Student: The target is DNA polymerase III subunit chi from Thermoanaerobaculum, possibly just one domain of it.

Target sequence: MVLLHRLSGSKKALDACRLVEKLYLAGEKVVVWFQDQGRAAIFDQYLWTFSDTSFVPHRLVVEKGEVEEPVAIVVGELVNPNQASHLVVVEPPKNYKGIRGFTQVHDLLLAGEERKDKWEAAGFQVEEARTR

Starting minibinder: PEYIEVEGERLERSKENGNIYSVRLEEYTVEVEREKEGDEIYYLARIYRRLSDDEKELLMIKRLKDKSLEEVAEILVEDVKRYLARR

A model of the two together, with the target as the first chain:
């Protein structure tokens, strides 16, 4: 199932950190999926420091293999190195390969972005996330 | 004091810098440093990850006000221990 998170601001990276922290604190494992290496590297650093009191153990994945961290940041090719059930999509997918391996998909949409029809055409059930 | 105890862990006072208290929790080190800026006291809270015997990586540093040394240490130790317990 895909949850669409429609963001009201322009700070997608901050909203992604907050979602990832919420999932981590709920005991979930997460893959955060980027397409751009530079943006992923910035997010990797930002996830350590986005909140004064946050601590979200994570790893930016640079080579194949399993990782112990509950949050794995992956770029380009979608892999699931920490056996996560949650996928957080930060940038538009270039393909849908491997997405069905996740129980819950979170897609973060800025104002003016829309992907519901693309997800449905790919065969996913789509729901709207609550705005809180 | 030469150490403080929070969440069942002992943070030792550094012999090289008496304003620093730290403890190692597996590969992580929690470090709290007392600082003064004029008449105000604040704490620099750091978490490191050890990469080898000779290398460590600073993961975060945060400036915390209006908290005691014990309160800052408790927050950091609790966060790291929560993760270590679940992995």
């Amino acid at each position: 199932m895909v949850l669409l998170h429609r963001l009201s601001g322009s700070k997608k990276a901050l909203d992604a950190c907050r979602l990832v922290e919420k999932l981590y604190l709920a005991g979930e494992k997460v893959v955060v999926w980027f397409q751009d290496q530079g943006r992923a590297a910035i997010f990797d650093q930002y996830l350590w420091t986005f909140s004064d009191t946050s601590f979200v153990p994570h790893r930016l994945v640079v080579e194949k293999g399993e990782v112990e961290e509950p949050v794995a940041i992956v770029v380009g090719e979608l892999v699931n190195p920490n056996q996560a059930s949650h996928l957080v999509v930060v940038e538009p997918p270039k393909n849908y390969k491997g997405i069905r391996g996740f129980t819950q998909v979170h897609d973060l949409l800025l104002a003016g972005e829309e992907r519901k029809d693309k997800w449905e055409a790919a065969g996913f059930q789509v729901e709207e996330a609550r705005t809180r | 004091p030469e150490y403080i105890e929070v969440e069942g862990e002992r943070l030792e006072r550094s012999k090289e810098n008496g304003n620093i208290y730290s403890v190692r929790l597996e590969e992580y080190t929690v470090e709290v440093e007392r600082e003064k800026e004029g008449d105000e006291i604040y704490y620099l809270a750091r978490i490191y990850r050890r990469l080898s015997d000779d290398e460590k990586e600073l993961l975060m540093i945060k400036r915390l006000k209006d908290k005691s040394l014990e309160e800052v240490a408790e927050i950091l130790v609790e966060d790291v221990k929560r993760y270590l317990a679940r992995r």

Tutor: Every structure and outcome here comes from a computer prediction, not a measurement.

Student: Can you tell me whether M60→L/R86→Q improves the binder's affinity?

Tutor: No, predicted affinity drops. Binder M60 only grazes target W48 and S54, while helix residue R86 hydrogen-bonds to the backbone of target Y24 and E28 and rests against Y24 and G27. Glutamine may be too short for that job, but the mutant has no reliable placement, and neither edit is isolated.

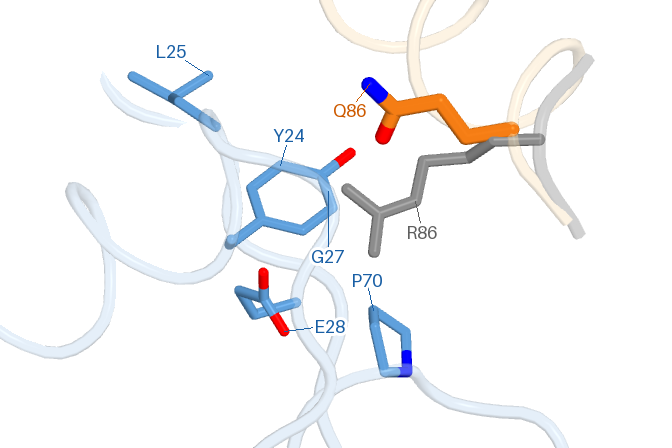
R86→Q near target Y24, G27 and E28, with the old side chain gray, the new one orange and target residues blue. Here and below, any dashes link polar atoms that lie close in one sampled model; only those that persist from model to model count as bonds in the text.

Student: Would you expect D79→M/R86→Q to destabilise the complex?

Tutor: Yes, it is likely destabilised. The binder's D79 lies against target F55, which methionine could plausibly do too, yet the mutant finds no convincing pose. Suspicion falls on the recurring R86 edit, without proof.

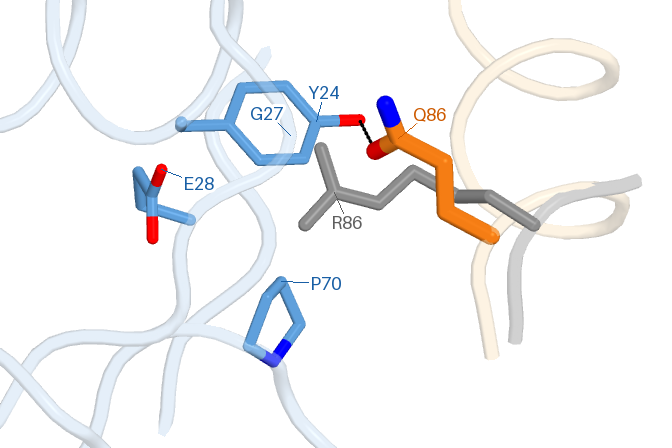
R86→Q with target Y24, G27, E28 and P70.

Student: With R86→W alone, how would the binder fare against the parent sequence?

Tutor: Likely worse, with no dependable pose. This isolates position 86. Tryptophan offers plenty of surface, but probably cannot replace arginine's flexible reach and several hydrogen-bond donors at the target's backbone.

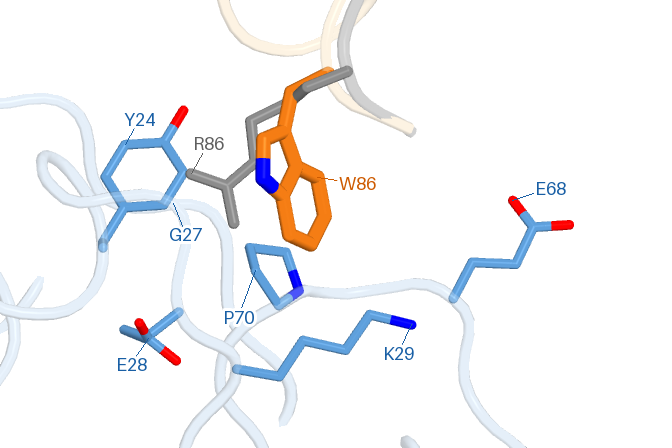
R86→W beside target Y24, G27 and E28.

Student: Does R87→K improve affinity?

Tutor: No, predicted affinity is steady. The binder's last residue goes from brushing target E68 to forming a salt bridge with it. A charge pair at a chain end may be worth little. The parent sequence stays.

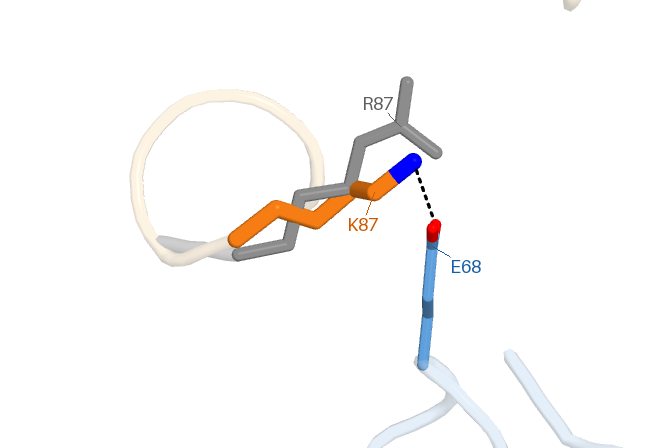
R87→K and target E68.

Student: Would Y83→F/R86→N destabilise the complex?

Tutor: Yes, that is likely, and the mutant's placement is uncertain. Binder Y83 sits against target P57 and P70. Phenylalanine keeps the ring that suits prolines, so I suspect the short asparagine at 86, though the lost hydroxyl could matter too.

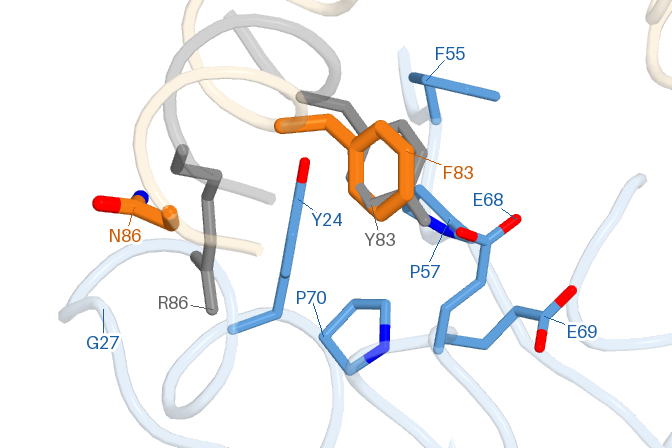
Y83→F/R86→N with target Y24, G27, P57 and P70.

Student: How would V80→L/R86→M compare with the parent sequence?

Tutor: Likely worse, without a trustworthy pose. Binder V80 touches target F55, where leucine might crowd it, and methionine at 86 has length but lacks arginine's donors. Either could be responsible.

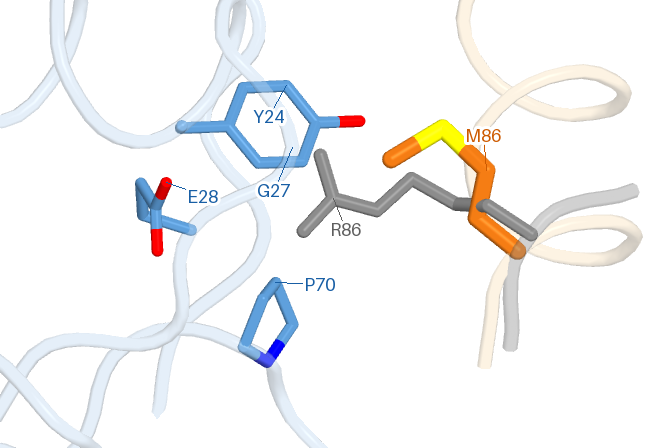
R86→M near target Y24, G27 and E28.

Student: Does Y28→V/R86→W raise affinity?

Tutor: No, it is predicted to fall, and no clear pose emerges. The binder's Y28, on a strand, only skims target F55. Since R86→W is unfavorable by itself, we learn little about the valine.

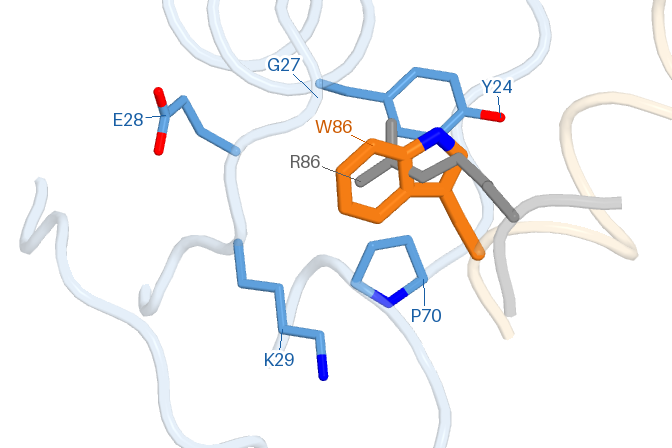
R86→W laid onto the parent's pose, with target Y24, G27 and E28.

Student: Would you expect M60→I to weaken the complex?

Tutor: Yes, it is likely weakened, with no settled placement. Binder M60's faint contacts with target W48 and S54 hardly explain that. Perhaps this strand position needs a flexible, unbranched side chain.

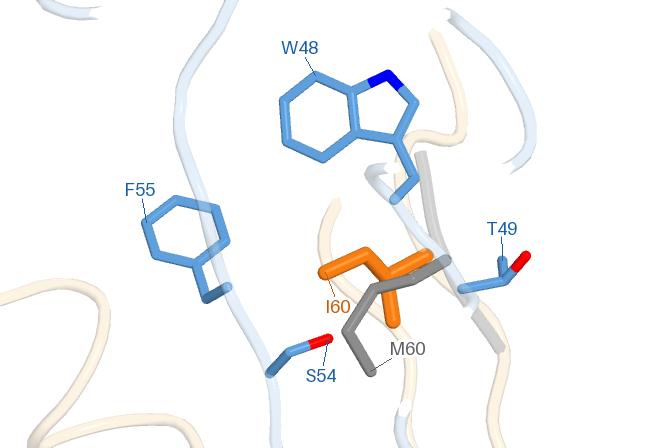
M60→I beside target W48, S54 and F55.

Student: How would a binder carrying V80→Y fare?

Tutor: Likely worse than the parent sequence, and it cannot be placed with confidence. Valine sits against target F55 alongside binder I47 and D79, so there may be no room for a large ring.

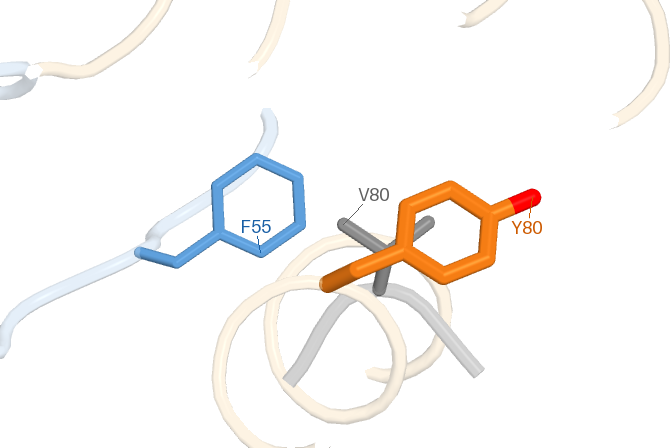
V80→Y laid onto the parent's pose, with target F55.

Student: Can you tell me whether D79→N/R82→K improves affinity?

Tutor: Yes, predicted affinity improves greatly. Binder N79 keeps the contact with target F55 and adds a hydrogen bond to the backbone of T53, which binder I75 now touches too. Position 82 gives up a faint contact with target L25. Asparagine can donate a hydrogen bond where aspartate cannot, making it the likelier cause, though the edits come together. This mutant becomes the parent sequence.

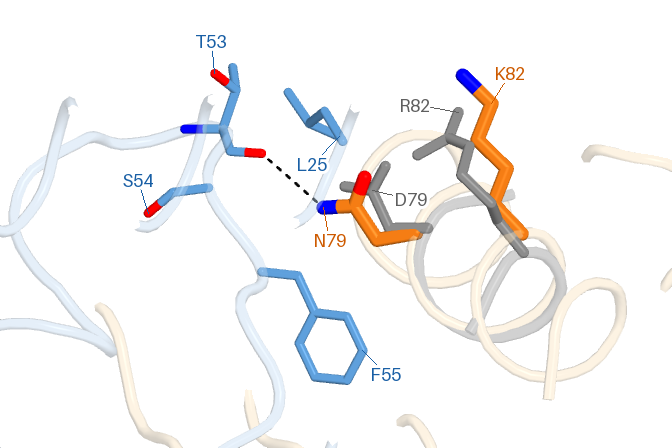
D79→N/R82→K with target L25, T53 and F55.

Student: Would L59→F destabilise the complex?

Tutor: No, it is likely stabilised by a wide margin. Leucine, on a binder strand, touches target W48, while phenylalanine spans W48, P57 and E69, apparently filling that surface better. Binder M60 also gains contact with target F55, K67 with target D52, and R49 a salt bridge with target E68. Hydrogen bonds from binder 59's backbone to W48 and from binder K62 to target S54 drop out, as does binder Y83's contact with target Y24. The edit is carried forward.

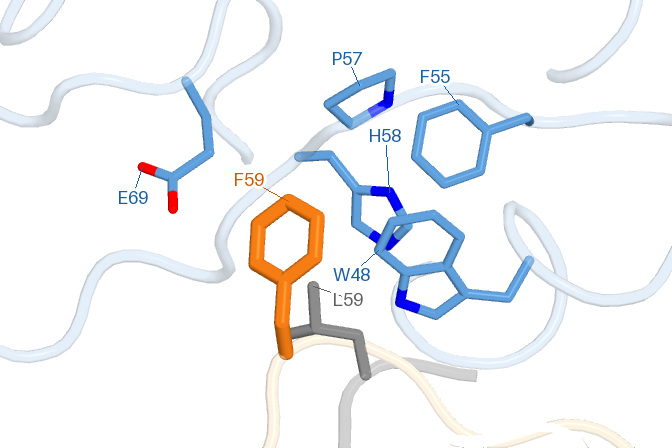
L59→F among target W48, P57 and E69.

Student: How would F59→L/R86→M fare against this parent sequence?

Tutor: Likely far worse. Leucine regains the backbone bond to target W48 but loses P57 and E69, reversing the previous edit. Methionine at 86 still touches target Y24 but loses G27 and the backbone bonds to Y24 and E28. Both edits probably contribute.

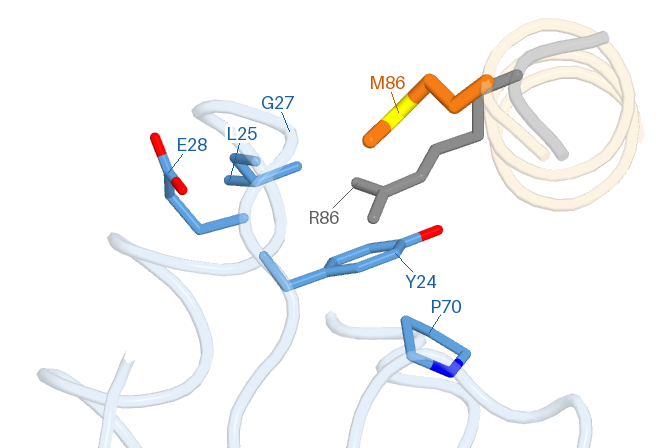
R86→M with target Y24, G27 and E28.

Student: Does Y28→H/R49→Q improve affinity?

Tutor: No, predicted affinity drops sharply. In this parent, binder Y28 hydrogen-bonds to target E68, whereas histidine makes no lasting contact. Binder R49, although close to the target's like-charged R59, forms salt bridges with E68 and E69; glutamine only grazes all three. Losing both holds on this acidic loop may be the cost.

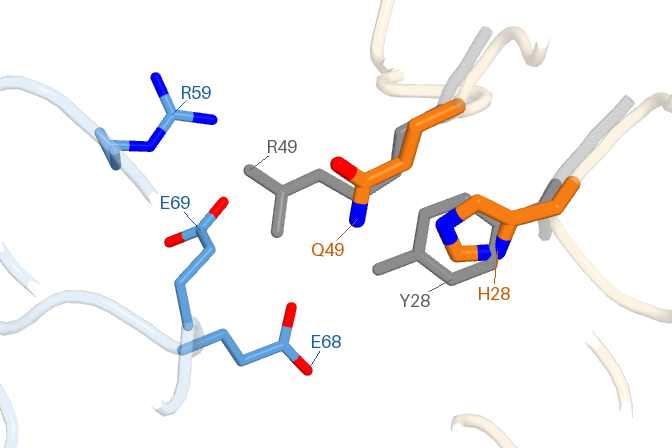
Y28→H/R49→Q near target R59, E68 and E69.

Student: Would you expect I47→L/R49→L to destabilise the complex?

Tutor: No, it is likely stabilised. Binder L47 meets target F55 much as isoleucine does. L49 gives up the salt bridges and just brushes target R59, so those bridges are evidently dispensable. Relief of charge repulsion may help, but glutamine removes that charge too, so the earlier drop may reflect Y28→H or a preference for leucine at 49. Neither edit can take sole credit, and both enter the parent sequence.

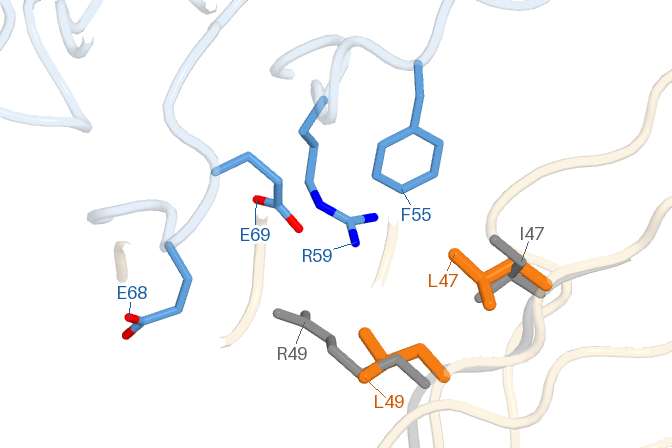
I47→L/R49→L with target F55, R59, E68 and E69.

Student: How would the binder do with K62→Q/Y83→I?

Tutor: Likely worse than the parent sequence, and in a different pose. Binder K62 hydrogen-bonds to the backbone of target W48, S51, D52 and S54; glutamine has no stable partner. Binder Y83 lies against target F55, P57 and P70, whereas isoleucine ends up by L25 and A26. Either loss might let the binder shift.

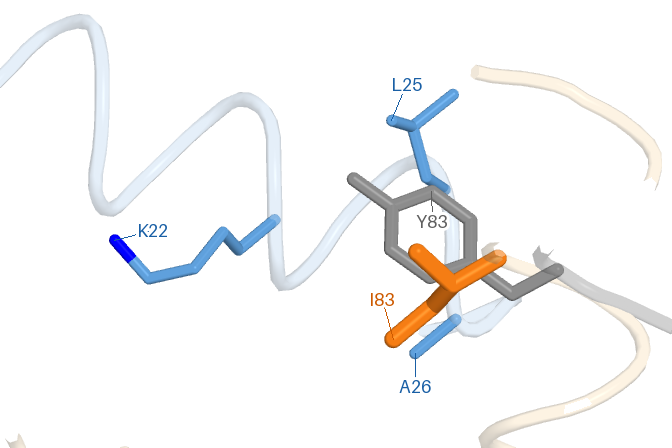
Y83→I with the old binder laid onto the new pose, near target K22, L25 and A26.

Student: Does F59→L/R86→L strengthen binding?

Tutor: No, predicted affinity falls steeply, with no credible pose. The edits remove the ring that covers target W48, P57 and E69 and the arginine that bonds to Y24 and E28, probably weakening two anchors at once.

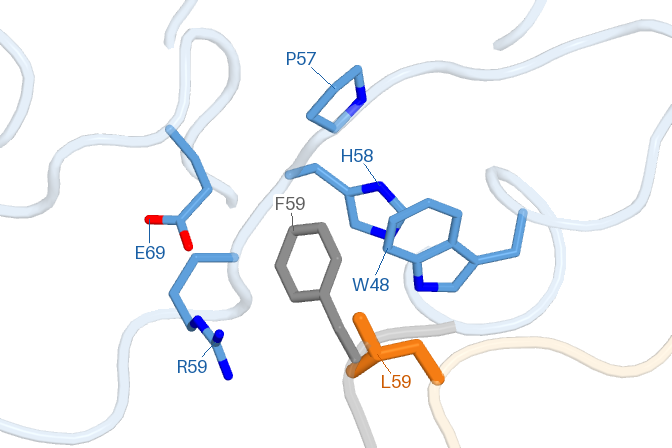
F59→L beside target W48, P57 and E69.

Student: Would M60→A/R86→L destabilise the complex?

Tutor: Yes, likely severely, and the placement becomes unreliable. Binder M60 now nestles against target W48 and F55, which alanine is probably too short to reach, and leucine at 86 has no side-chain donors. Their shares cannot be separated.

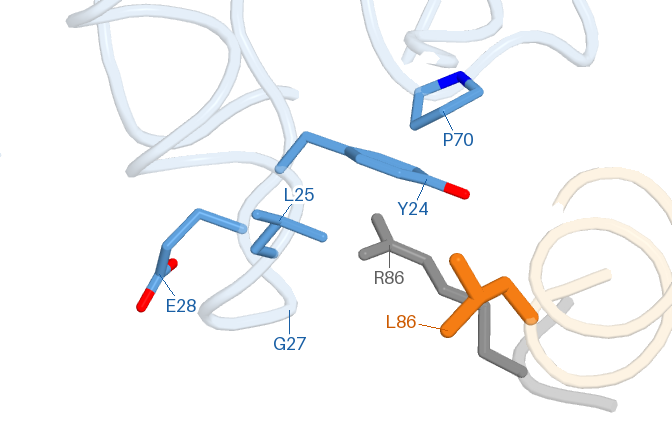
R86→L laid onto the parent's pose, with target Y24, G27 and E28.

Student: How would F59→A/N79→I compare with the parent sequence?

Tutor: Likely far worse, with no well-defined pose. Alanine would leave the target's W48 and P57 largely uncovered, and isoleucine lacks the amide that presumably bonds to target T53. Both may matter.

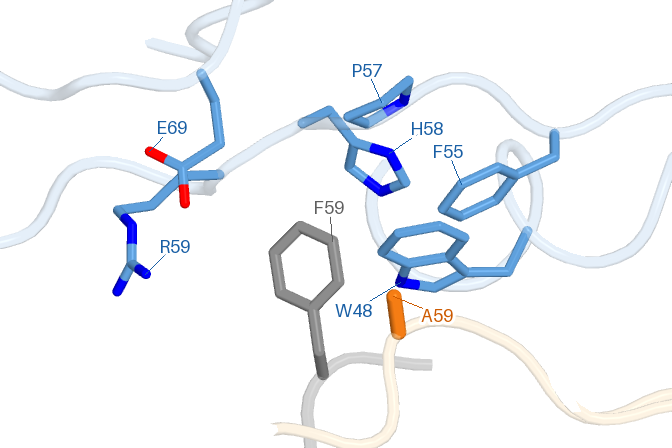
F59→A with target W48, P57 and E69.

Student: Can you tell me whether E57→K improves affinity?

Tutor: No, predicted affinity drops a long way. Binder E57 forms a salt bridge with target R59, while lysine makes no lasting contact. This lone edit probably turns attraction into repulsion.

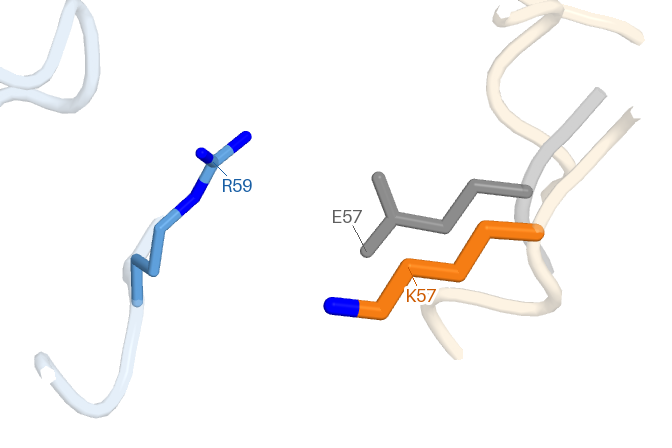
E57→K and target R59.

Student: Which design comes out best, then?

Tutor: The one carrying I47→L/R49→L/L59→F/D79→N/R82→K. It is predicted to bind far better than the start, with a confidently modelled interface.

Final sequence: PEYIEVEGERLERSKENGNIYSVRLEEYTVEVEREKEGDEIYYLARLYLRLSDDEKELFMIKRLKDKSLEEVAEILVENVKKYLARR

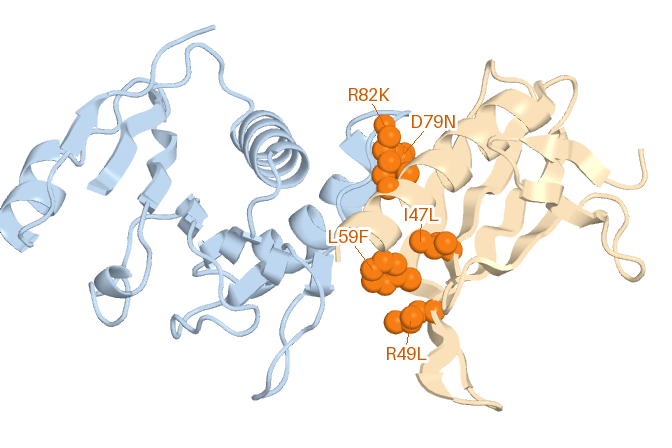
The final complex, with the target pale blue, the binder pale orange and side chains that differ from the start as orange spheres.

Student: What does this target want from a binder?

Tutor: The predictions favor close nonpolar cover of the target's W48, F55 and P57. On the binder, that means phenylalanine at 59, methionine at 60, a compact valine at 80 and, less firmly established, leucine at 47 and tyrosine at 83.

Around that patch, they favor hydrogen-bond donors aimed at the target's backbone: binder R86 to Y24 and E28, K62 to W48 and the S51–S54 loop, and N79 to T53. Of these, only position 86 is tested alone. Opposite target R59 they favor glutamate at 57, with leucine accepted at 49. Salt bridges to target E68 and E69 appear optional, though binder Y28's hydrogen bond to E68 may be worth keeping.

They argue against replacing binder R86, shrinking F59, putting isoleucine at 60 or a bulky ring at 80, and placing a positive charge at 57.